Scientist: A single cysteine sits in one of the helices at this site, on a guanylate cyclase domain-containing protein from a Candidatus Aminicenantes bacterium.

The target sequence is: MGSRRRFDYTAIGDTVNLASRLEGACKIYRVPILIGESSAILVRRELLLREVDVVRVVGKTTPVRIYEIIAEKEKATPQEEERVRLFEEALRFYREKAWPEAKIRFELLRDDSLARLYVHRCQEIIEHPPPPDYDGVFVLESK

The starting design, a 63-residue minibinder, is: MSEEERKREKMRRMRERLMKKYPGFDIQEADDGEQYAVVRRTKTSPEETRDLLKELARFFRER

Predicted structure:
Amino acid sequence: MGSRRRFDYTAIGDTVNLASRLEGACKIYRVPILIGESSAILVRRELLLREVDVVRVVGKTTPVRIYEIIAEKEKATPQEEERVRLFEEALRFYREKAWPEAKIRFELLRDDSLARLYVHRCQEIIEHPPPPDYDGVFVLESK
Amino acid sequence: MSEEERKREKMRRMRERLMKKYPGFDIQEADDGEQYAVVRRTKTSPEETRDLLKELARFFRER
Repeated sequence: MGSRRRFDYTAIGDTVNLASRLEGACKIYRVPILIGESSAILVRRELLLREVDVVRVVGKTTPVRIYEIIAEKEKATPQEEERVRLFEEALRFYREKAWPEAKIRFELLRDDSLARLYVHRCQEIIEHPPPPDYDGVFVLESK
Repeated sequence: MSEEERKREKMRRMRERLMKKYPGFDIQEADDGEQYAVVRRTKTSPEETRDLLKELARFFRER
């Protein structure tokens, strides 16, 4: 190590801690490979990724953005790229608490199991509105 | 041997091979045998991380 400057290894180390619980998250999101944002940053120029969720591990206050790996960018189809674009647009509405608008957009992706999960989430929120301080972060159960 | 058994064996061999090649990582298999979480066990270089994740992306596309 040539530099005395400390890496912010807490962000890197948080990926390790989150990763020890990502196995359980795979069942929730039903995607083949989940990674944390620290890994996504390293590969986003080479791999087509899709943001899956922002999650909080029980006992931690810092949420972590997680992604799925879709394909190497050079091999990604236009259909895969469009699906990611549409999904992430719907997710933006979801995070802005525009849940009916998000639901309509997720419903356009009916053959996408992750989109179907978000349709269900939108419906539950619409029927059972959360408290005003709800931050949209999904809490991963652990321990 | 069924098609499903061949796929599971291929996935198992992939996981074992990659964990040996990249000892700083653990590739944890979900209960269903079809989903994986990549766990960094020790400090690893950005290059190792990119290499592993690119191999996984290729494998899952071509399986």

How do they meet?

Colleague: Every structure and outcome here is computed, with nothing measured at the bench. The binder's second strand pairs with the target's backbone at Pro32 and Leu34. The loop before it lies against that cysteine, Cys26, and the binder's second helix covers a hydrophobic patch including target Ile35, Val43 and Ile69.

Scientist: Is predicted binding gained or reduced with Val39Leu, in the second strand?

Colleague: Neither; it's about unchanged. Valine rests on target Ala19, while the longer leucine gives that up and only grazes target Phe7. The starting design remains the current lead.

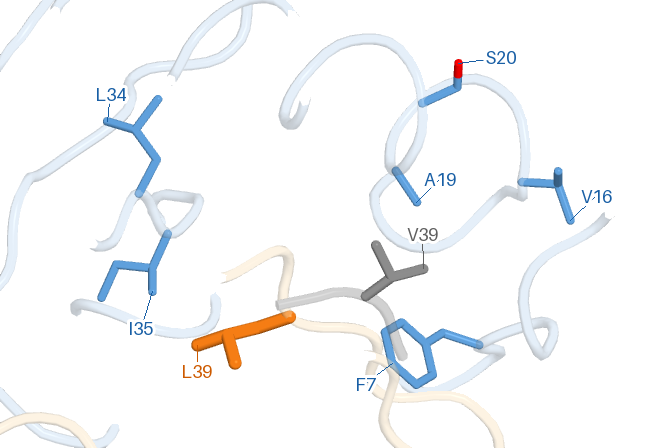
Val39Leu near target Phe7 and Ala19, with the old side chain gray, the new one orange and target residues blue. Throughout, dashed lines are the polar contacts of just the one model drawn; the text goes by what most predictions agree on, which may be fewer bonds.

Scientist: Would Phe60Pro with Arg61Asn, late in the second helix, tighten or loosen the modelled grip?

Colleague: Loosen it. Binder Phe60 covers target Pro32 and Ile33, and Arg61 forms a salt bridge with target Glu80. Proline, a poor fit for helices, makes no lasting contact, asparagine settles on target Pro32 instead, and the binder shifts.

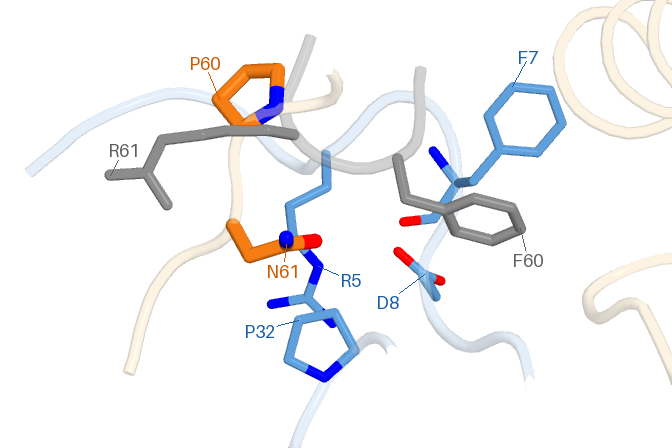
Phe60Pro and Arg61Asn near target Phe7 and Pro32, with the old binder overlaid on the new pose.

Scientist: Is Phe60Met with Arg61Ile likely to make the binder stickier?

Colleague: No, likely less sticky. Methionine preserves the phenylalanine's contacts. Isoleucine still touches target Ala71 but loses the Glu80 salt bridge and a hydrogen bond to the target's Lys75 backbone. That suggests the arginine matters, though the edits aren't separated.

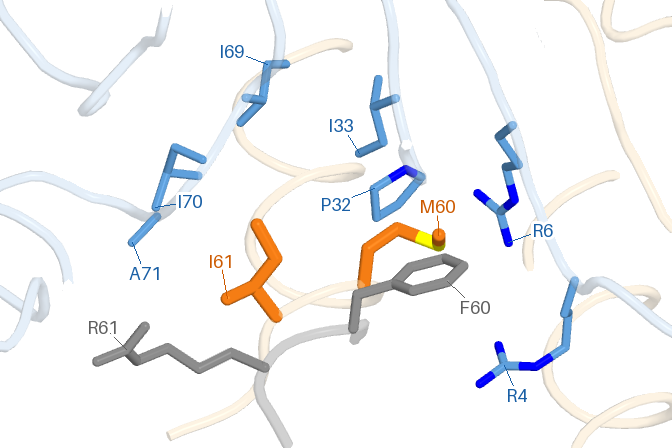
Phe60Met and Arg61Ile beside target Pro32, Ile33 and Ala71.

Scientist: What verdict would you give Ala30Arg, in the loop, with Arg58Asp, in the second helix?

Colleague: Neutral; predicted binding is flat. The pose shifts, and the new arginine lies against target Glu23. Reversing the charge at binder position 58 trades a salt bridge with target Glu72 for one with target Lys75, which may offset the repulsion from Glu72.

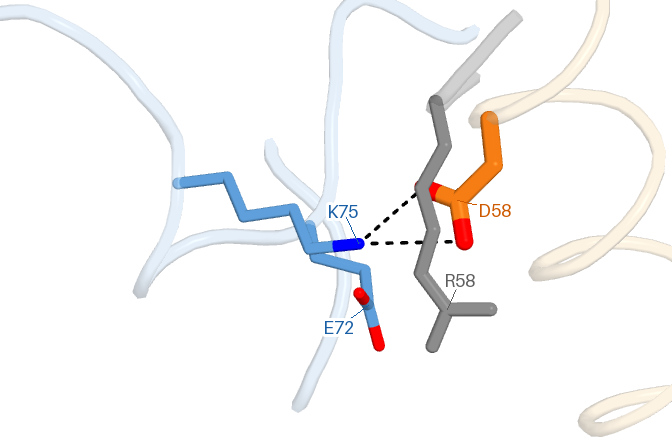
Arg58Asp beside target Glu72 and Lys75.

Scientist: Would you keep or drop the mutant with Pro46Val and Arg61Gln, at opposite ends of that helix?

Colleague: Drop it; predicted binding suffers. Valine touches target Leu42 as proline does. Glutamine hydrogen-bonds to the target backbone at Glu72 and Lys75, but has no charge to offer Glu80. The pose also moves, so that missing bridge is only one suspect.

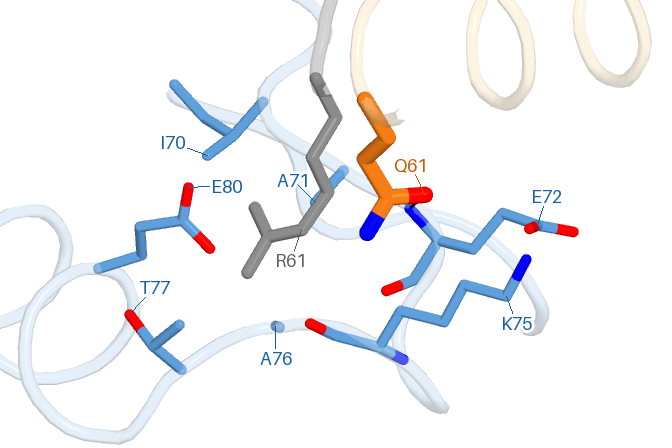
Arg61Gln near target Glu72, Lys75 and Glu80.

Scientist: Is computed binding gained or reduced with Leu53Ile and Leu56Gly, in the middle of that helix?

Colleague: Reduced. Binder Leu53 nestles among target Ile35, Val43 and Ile69; isoleucine holds only Val43 of those and adds Ser39. Position 56 hardly meets the target either way, but glycine may weaken the helix. The binder shifts and loses its backbone pairing with target Pro32.

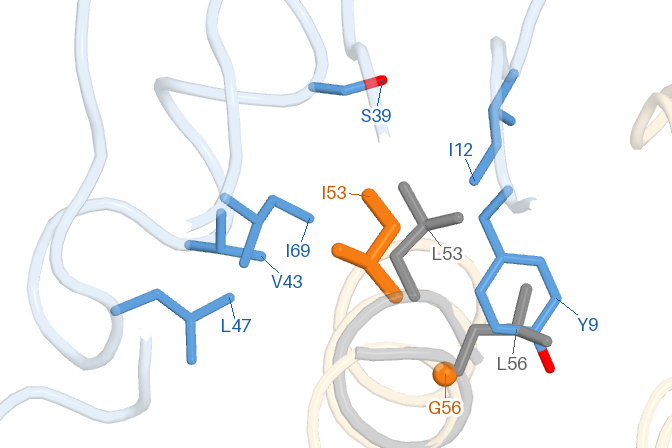
Leu53Ile and Leu56Gly near target Ser39, Val43 and Ile69, with the old binder overlaid on the new pose.

Scientist: Would Gln35His, just before the second strand, tighten or loosen the grip?

Colleague: Tighten it, by the prediction, so this becomes the current lead. Glutamine touches target Cys26 and Arg30 and hydrogen-bonds to the Val31 backbone. Histidine gives up that bond and lies against Arg30 and Val31. Its flat ring may suit this loop, and binder Asp31 also escapes a like-charge encounter with target Glu23.

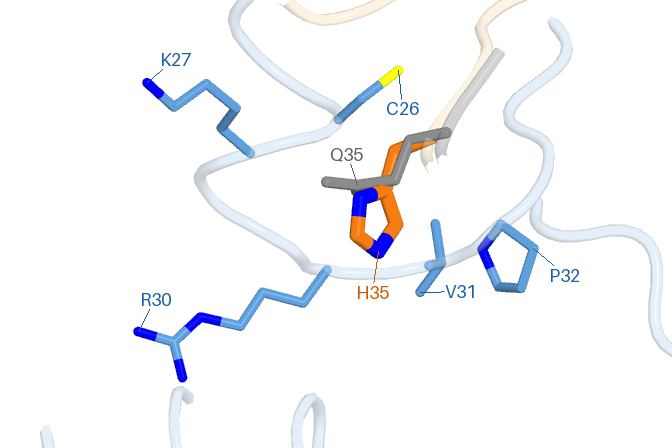
Gln35His beside target Cys26, Arg30 and Val31.

Scientist: Is Gln28Lys, in the first strand, with Glu62Tyr, near the C-terminus, likely to make it stickier?

Colleague: No, likely less sticky. Glutamine brushes target Ser20, Leu22 and Glu23, while lysine finds no stable partner. Tyrosine, like the glutamate, only skims target Lys75. Binder Val39 also leaves target Leu22, but these small changes don't single out a cause.

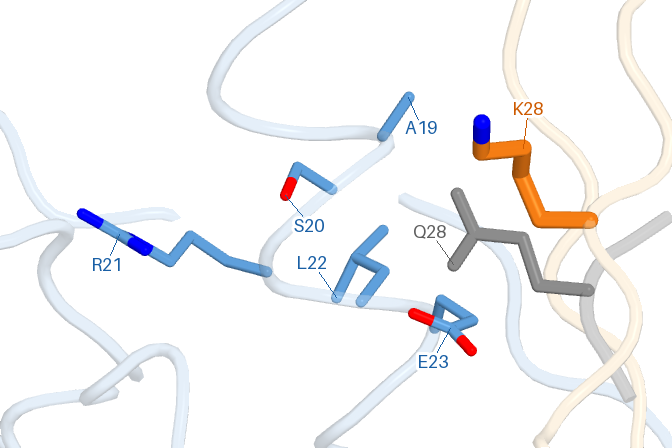
Gln28Lys near target Ser20, Leu22 and Glu23.

Scientist: What's your verdict on Tyr36Phe, in the second strand, with Leu53His?

Colleague: Strongly unfavourable; predicted binding falls a long way. Phenylalanine preserves the backbone pairing, and histidine touches the same target Ile35, Val43 and Ile69 as leucine. Burying a polar ring among those greasy side chains is the likelier cost, although both edits come together.

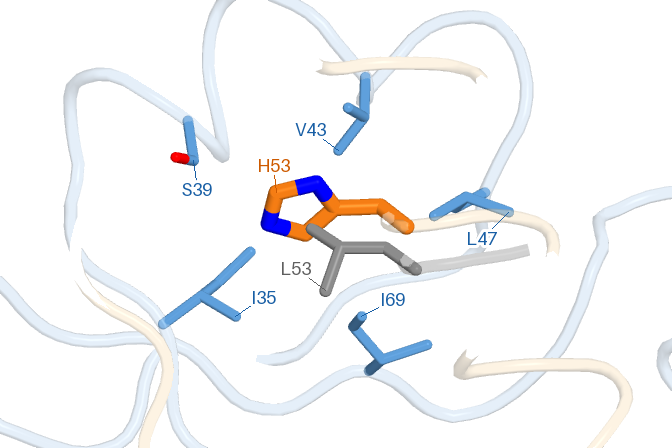
Leu53His among target Ile35, Val43 and Ile69.

Scientist: Would you keep or drop Leu56Met with Ala57Phe, neighbours in the second helix?

Colleague: Drop it; modelled binding suffers. Both add contact where the originals have little: methionine with target Ile33, phenylalanine with target Ile69 through Glu72. But binder Arg61 loses its hydrogen bond to the target's Lys75 backbone, so the ring may be crowding the helix.

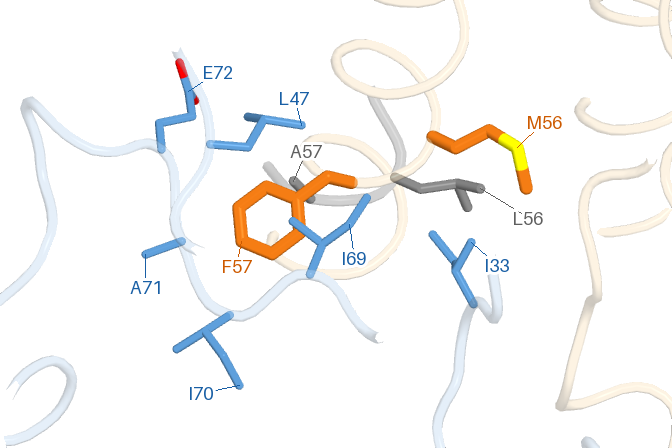
Leu56Met and Ala57Phe beside target Ile33 and Ile69 through Glu72.

Scientist: Is predicted binding gained or reduced with Asp26Val, in the first strand, and Arg58Lys?

Colleague: Reduced. Valine reaches target Ala19, where aspartate has no regular partner. Lysine keeps the arginine's charge and still touches target Glu72, yet the salt bridge disappears. Unlike the earlier aspartate at 58, it forms no replacement, which may contribute.

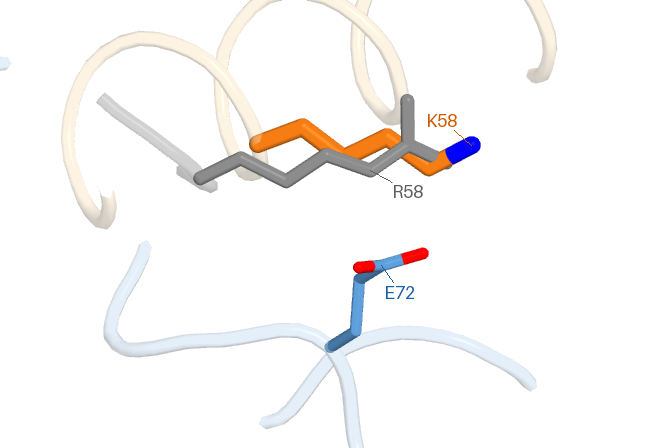
Arg58Lys beside target Glu72.

Scientist: Would Glu29Asn with Ala37Ile, one in each strand, tighten or loosen the modelled grip?

Colleague: Loosen it. Asparagine loses the glutamate's faint touch on target Glu23. Alanine fits against target Leu22, whereas isoleucine meets Ala19 and Glu23 in a shifted pose. Binder Tyr36 and Val38 both lose their backbone bonds to target Leu34, suggesting that the bulk disturbs the strand pairing.

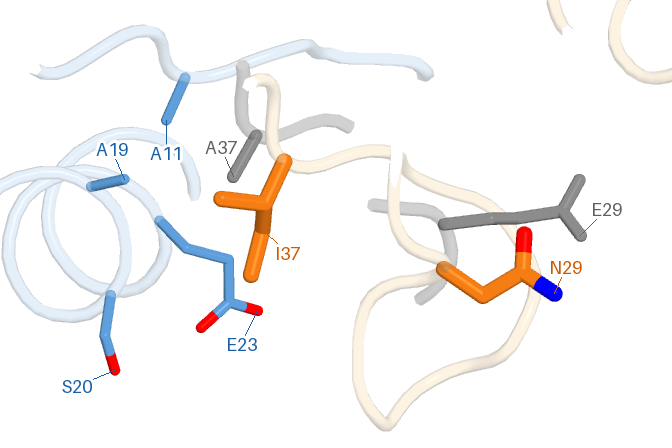
Glu29Asn and Ala37Ile near target Ala19 and Glu23, with the old binder overlaid on the new pose.

Scientist: Is Ala30Thr, in the loop, likely to make the binder stickier?

Colleague: No, likely less sticky. Alanine lightly touches target Glu23, Cys26 and Lys27, and threonine only Glu23. So small a difference doesn't really explain the result.

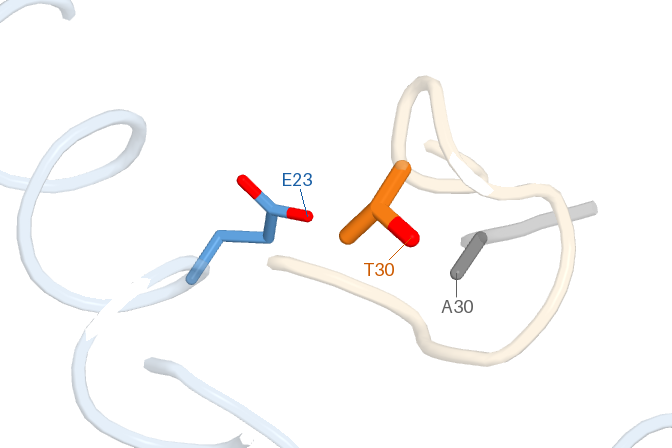
Ala30Thr near target Glu23, with the old binder overlaid on the new pose.

Scientist: What verdict would you give Tyr36Val with Arg50Ala, in the second strand and second helix?

Colleague: Favourable; predicted binding goes up, and both edits join Gln35His in the current lead. Valine, well suited to strands, maintains the backbone pairing and adds side-chain contact with target Ile33. Alanine largely gives up the arginine's contact with target Val43 and Glu46, while binder Thr49 now meets Val43. Either edit could be responsible.

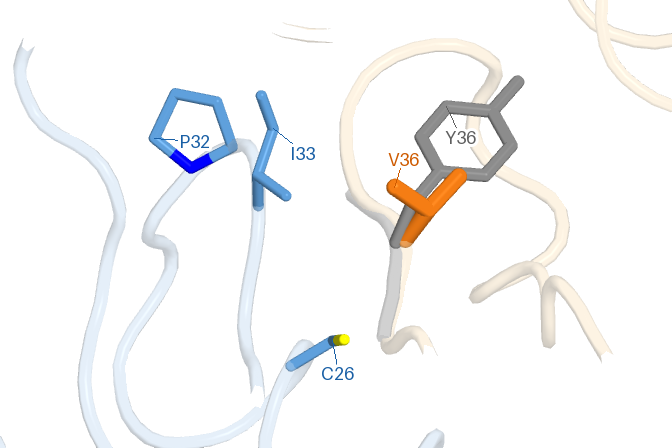
Tyr36Val beside target Cys26, Pro32 and Ile33.

Scientist: Would you keep or drop Arg41Phe, in the loop after the second strand, with Arg58Val?

Colleague: Drop it; predicted binding suffers badly. Phenylalanine makes fuller contact with target Thr15 than arginine does, but binder Lys43 leaves target Ile12. Valine scarcely reaches target Glu72 and cannot form a salt bridge. That fits a need for charge pairing at binder position 58, without clearing the phenylalanine.

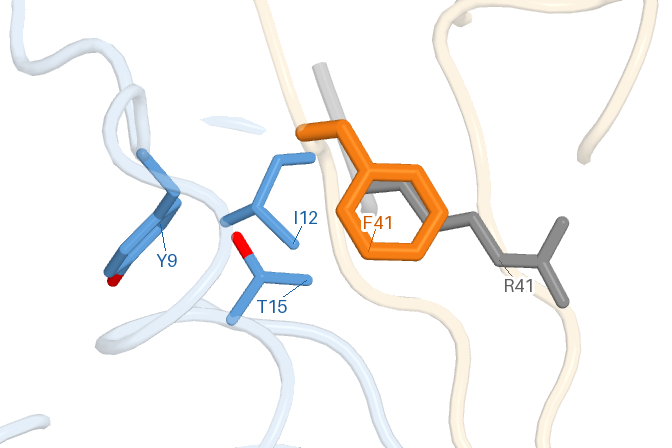
Arg41Phe near target Tyr9, Ile12 and Thr15.

Scientist: Is computed binding gained or reduced with Ala57His, in the second helix?

Colleague: Reduced. Alanine just grazes target Ile33 and Ile69. Histidine presses on Ile69 and Ala71, while binder Arg58 next door stops packing against target Glu72. This edit comes alone, and together with the earlier phenylalanine it suggests there is little room for a ring.

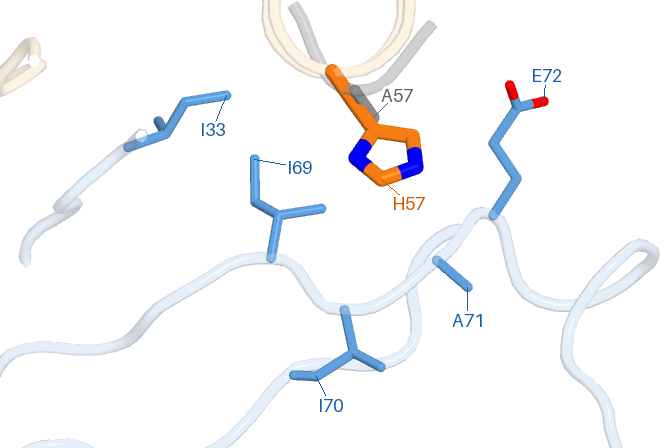
Ala57His beside target Ile33, Ile69, Ala71 and Glu72.

Scientist: On this current lead, would Ala30Thr tighten or loosen the grip?

Colleague: Neither, likely, so the alanine stays. Threonine now lies against target Glu23 and Lys27, where alanine only brushes Cys26 and Lys27, but binder Lys43 loses target Ile12. The same edit is predicted to hurt the earlier design, so its effect seems to depend on its surroundings.

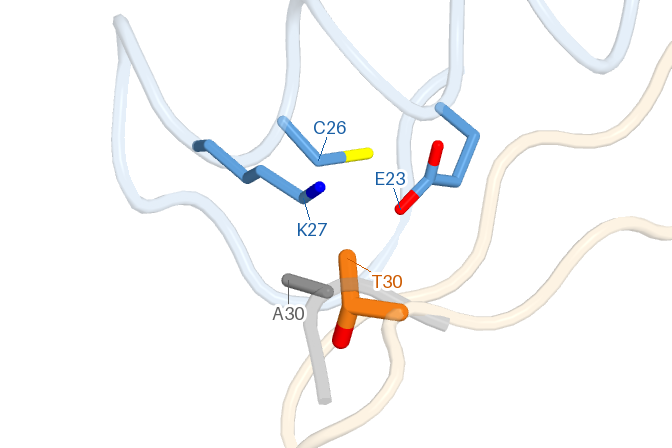
Ala30Thr beside target Glu23, Cys26 and Lys27.

Scientist: Is Thr44Val with Pro46Ala, where the loop enters the second helix, likely to make it stickier?

Colleague: No, likely less sticky. Both positions meet target Leu42 much as before, but binder Leu53 loses target Ile69. Proline often suits the start of a helix, so replacing it, here or with the earlier valine, may unsettle the helix; neither mutant isolates that.

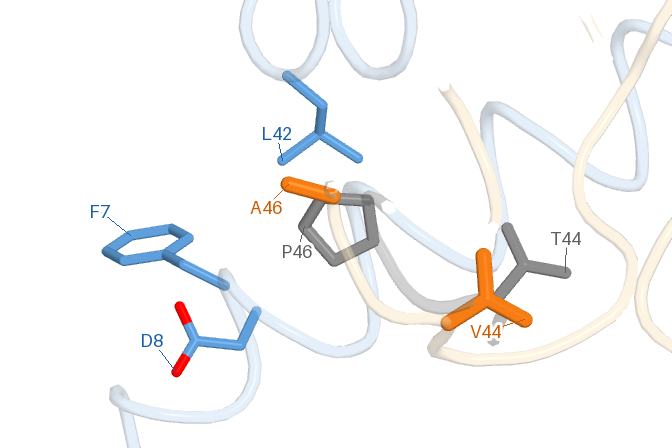
Thr44Val and Pro46Ala near target Phe7, Asp8 and Leu42.

Scientist: What's your verdict on Gln28Arg, in the first strand?

Colleague: Neutral; predicted binding is flat. In the current lead, glutamine hydrogen-bonds to the target backbone at Ser20, Leu22 and Glu23. Arginine exchanges those bonds for contact with target Ala19 and a salt bridge to Glu23, apparently an even trade, so the glutamine stays.

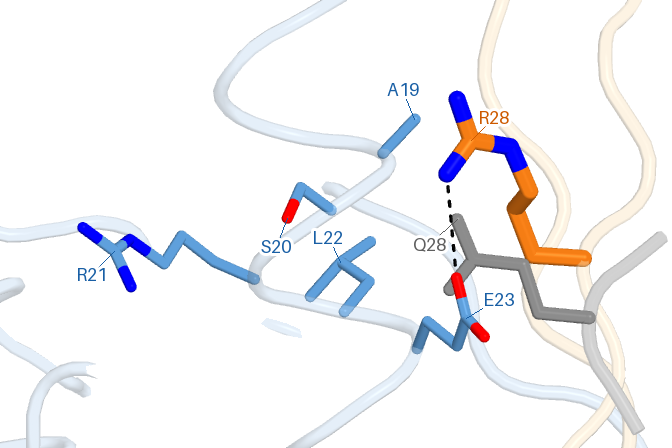
Gln28Arg beside target Ala19 through Glu23.

Scientist: Which design comes out best overall?

Colleague: The one carrying Gln35His, Tyr36Val and Arg50Ala. It is predicted to bind far better than the start, and its interface is modelled with confidence.

Its sequence is: MSEEERKREKMRRMRERLMKKYPGFDIQEADDGEHVAVVRRTKTSPEETADLLKELARFFRER

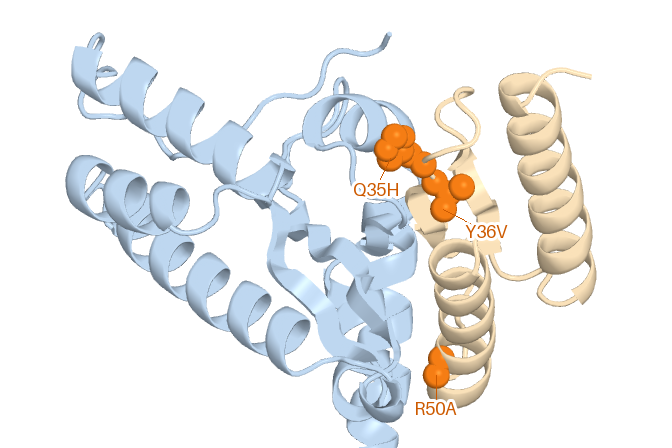
The final complex, with the target pale blue, the binder pale orange and side chains that differ from the start as orange spheres.

Scientist: So what does this target want from a binder?

Colleague: The predictions favor a strand that pairs with target Pro32 and Leu34 through binder positions 36 and 38, with valine at 36 against target Ile33 and a small residue at 37 against target Leu22. Just before it, they favor histidine at 35, on target Cys26, Arg30 and Val31. Along the binder's helix, they favor leucine at 53 in the patch of target Ile35, Val43, Leu47 and Ile69, a hydrophobic side chain at 60 over target Pro32 and Ile33, and alanine at 57. Proline at 46 and alanine at 50 also belong to the best design. At the rim, they favor salt bridges from binder Arg58 to target Glu72 and binder Arg61 to target Glu80.

Much of this rests on paired edits, so it is inference. With that caution, the predictions argue against bulk at binder position 37, rings at 57, a polar residue at 53, glycine or proline within the helix, and giving up those salt bridges without a replacement.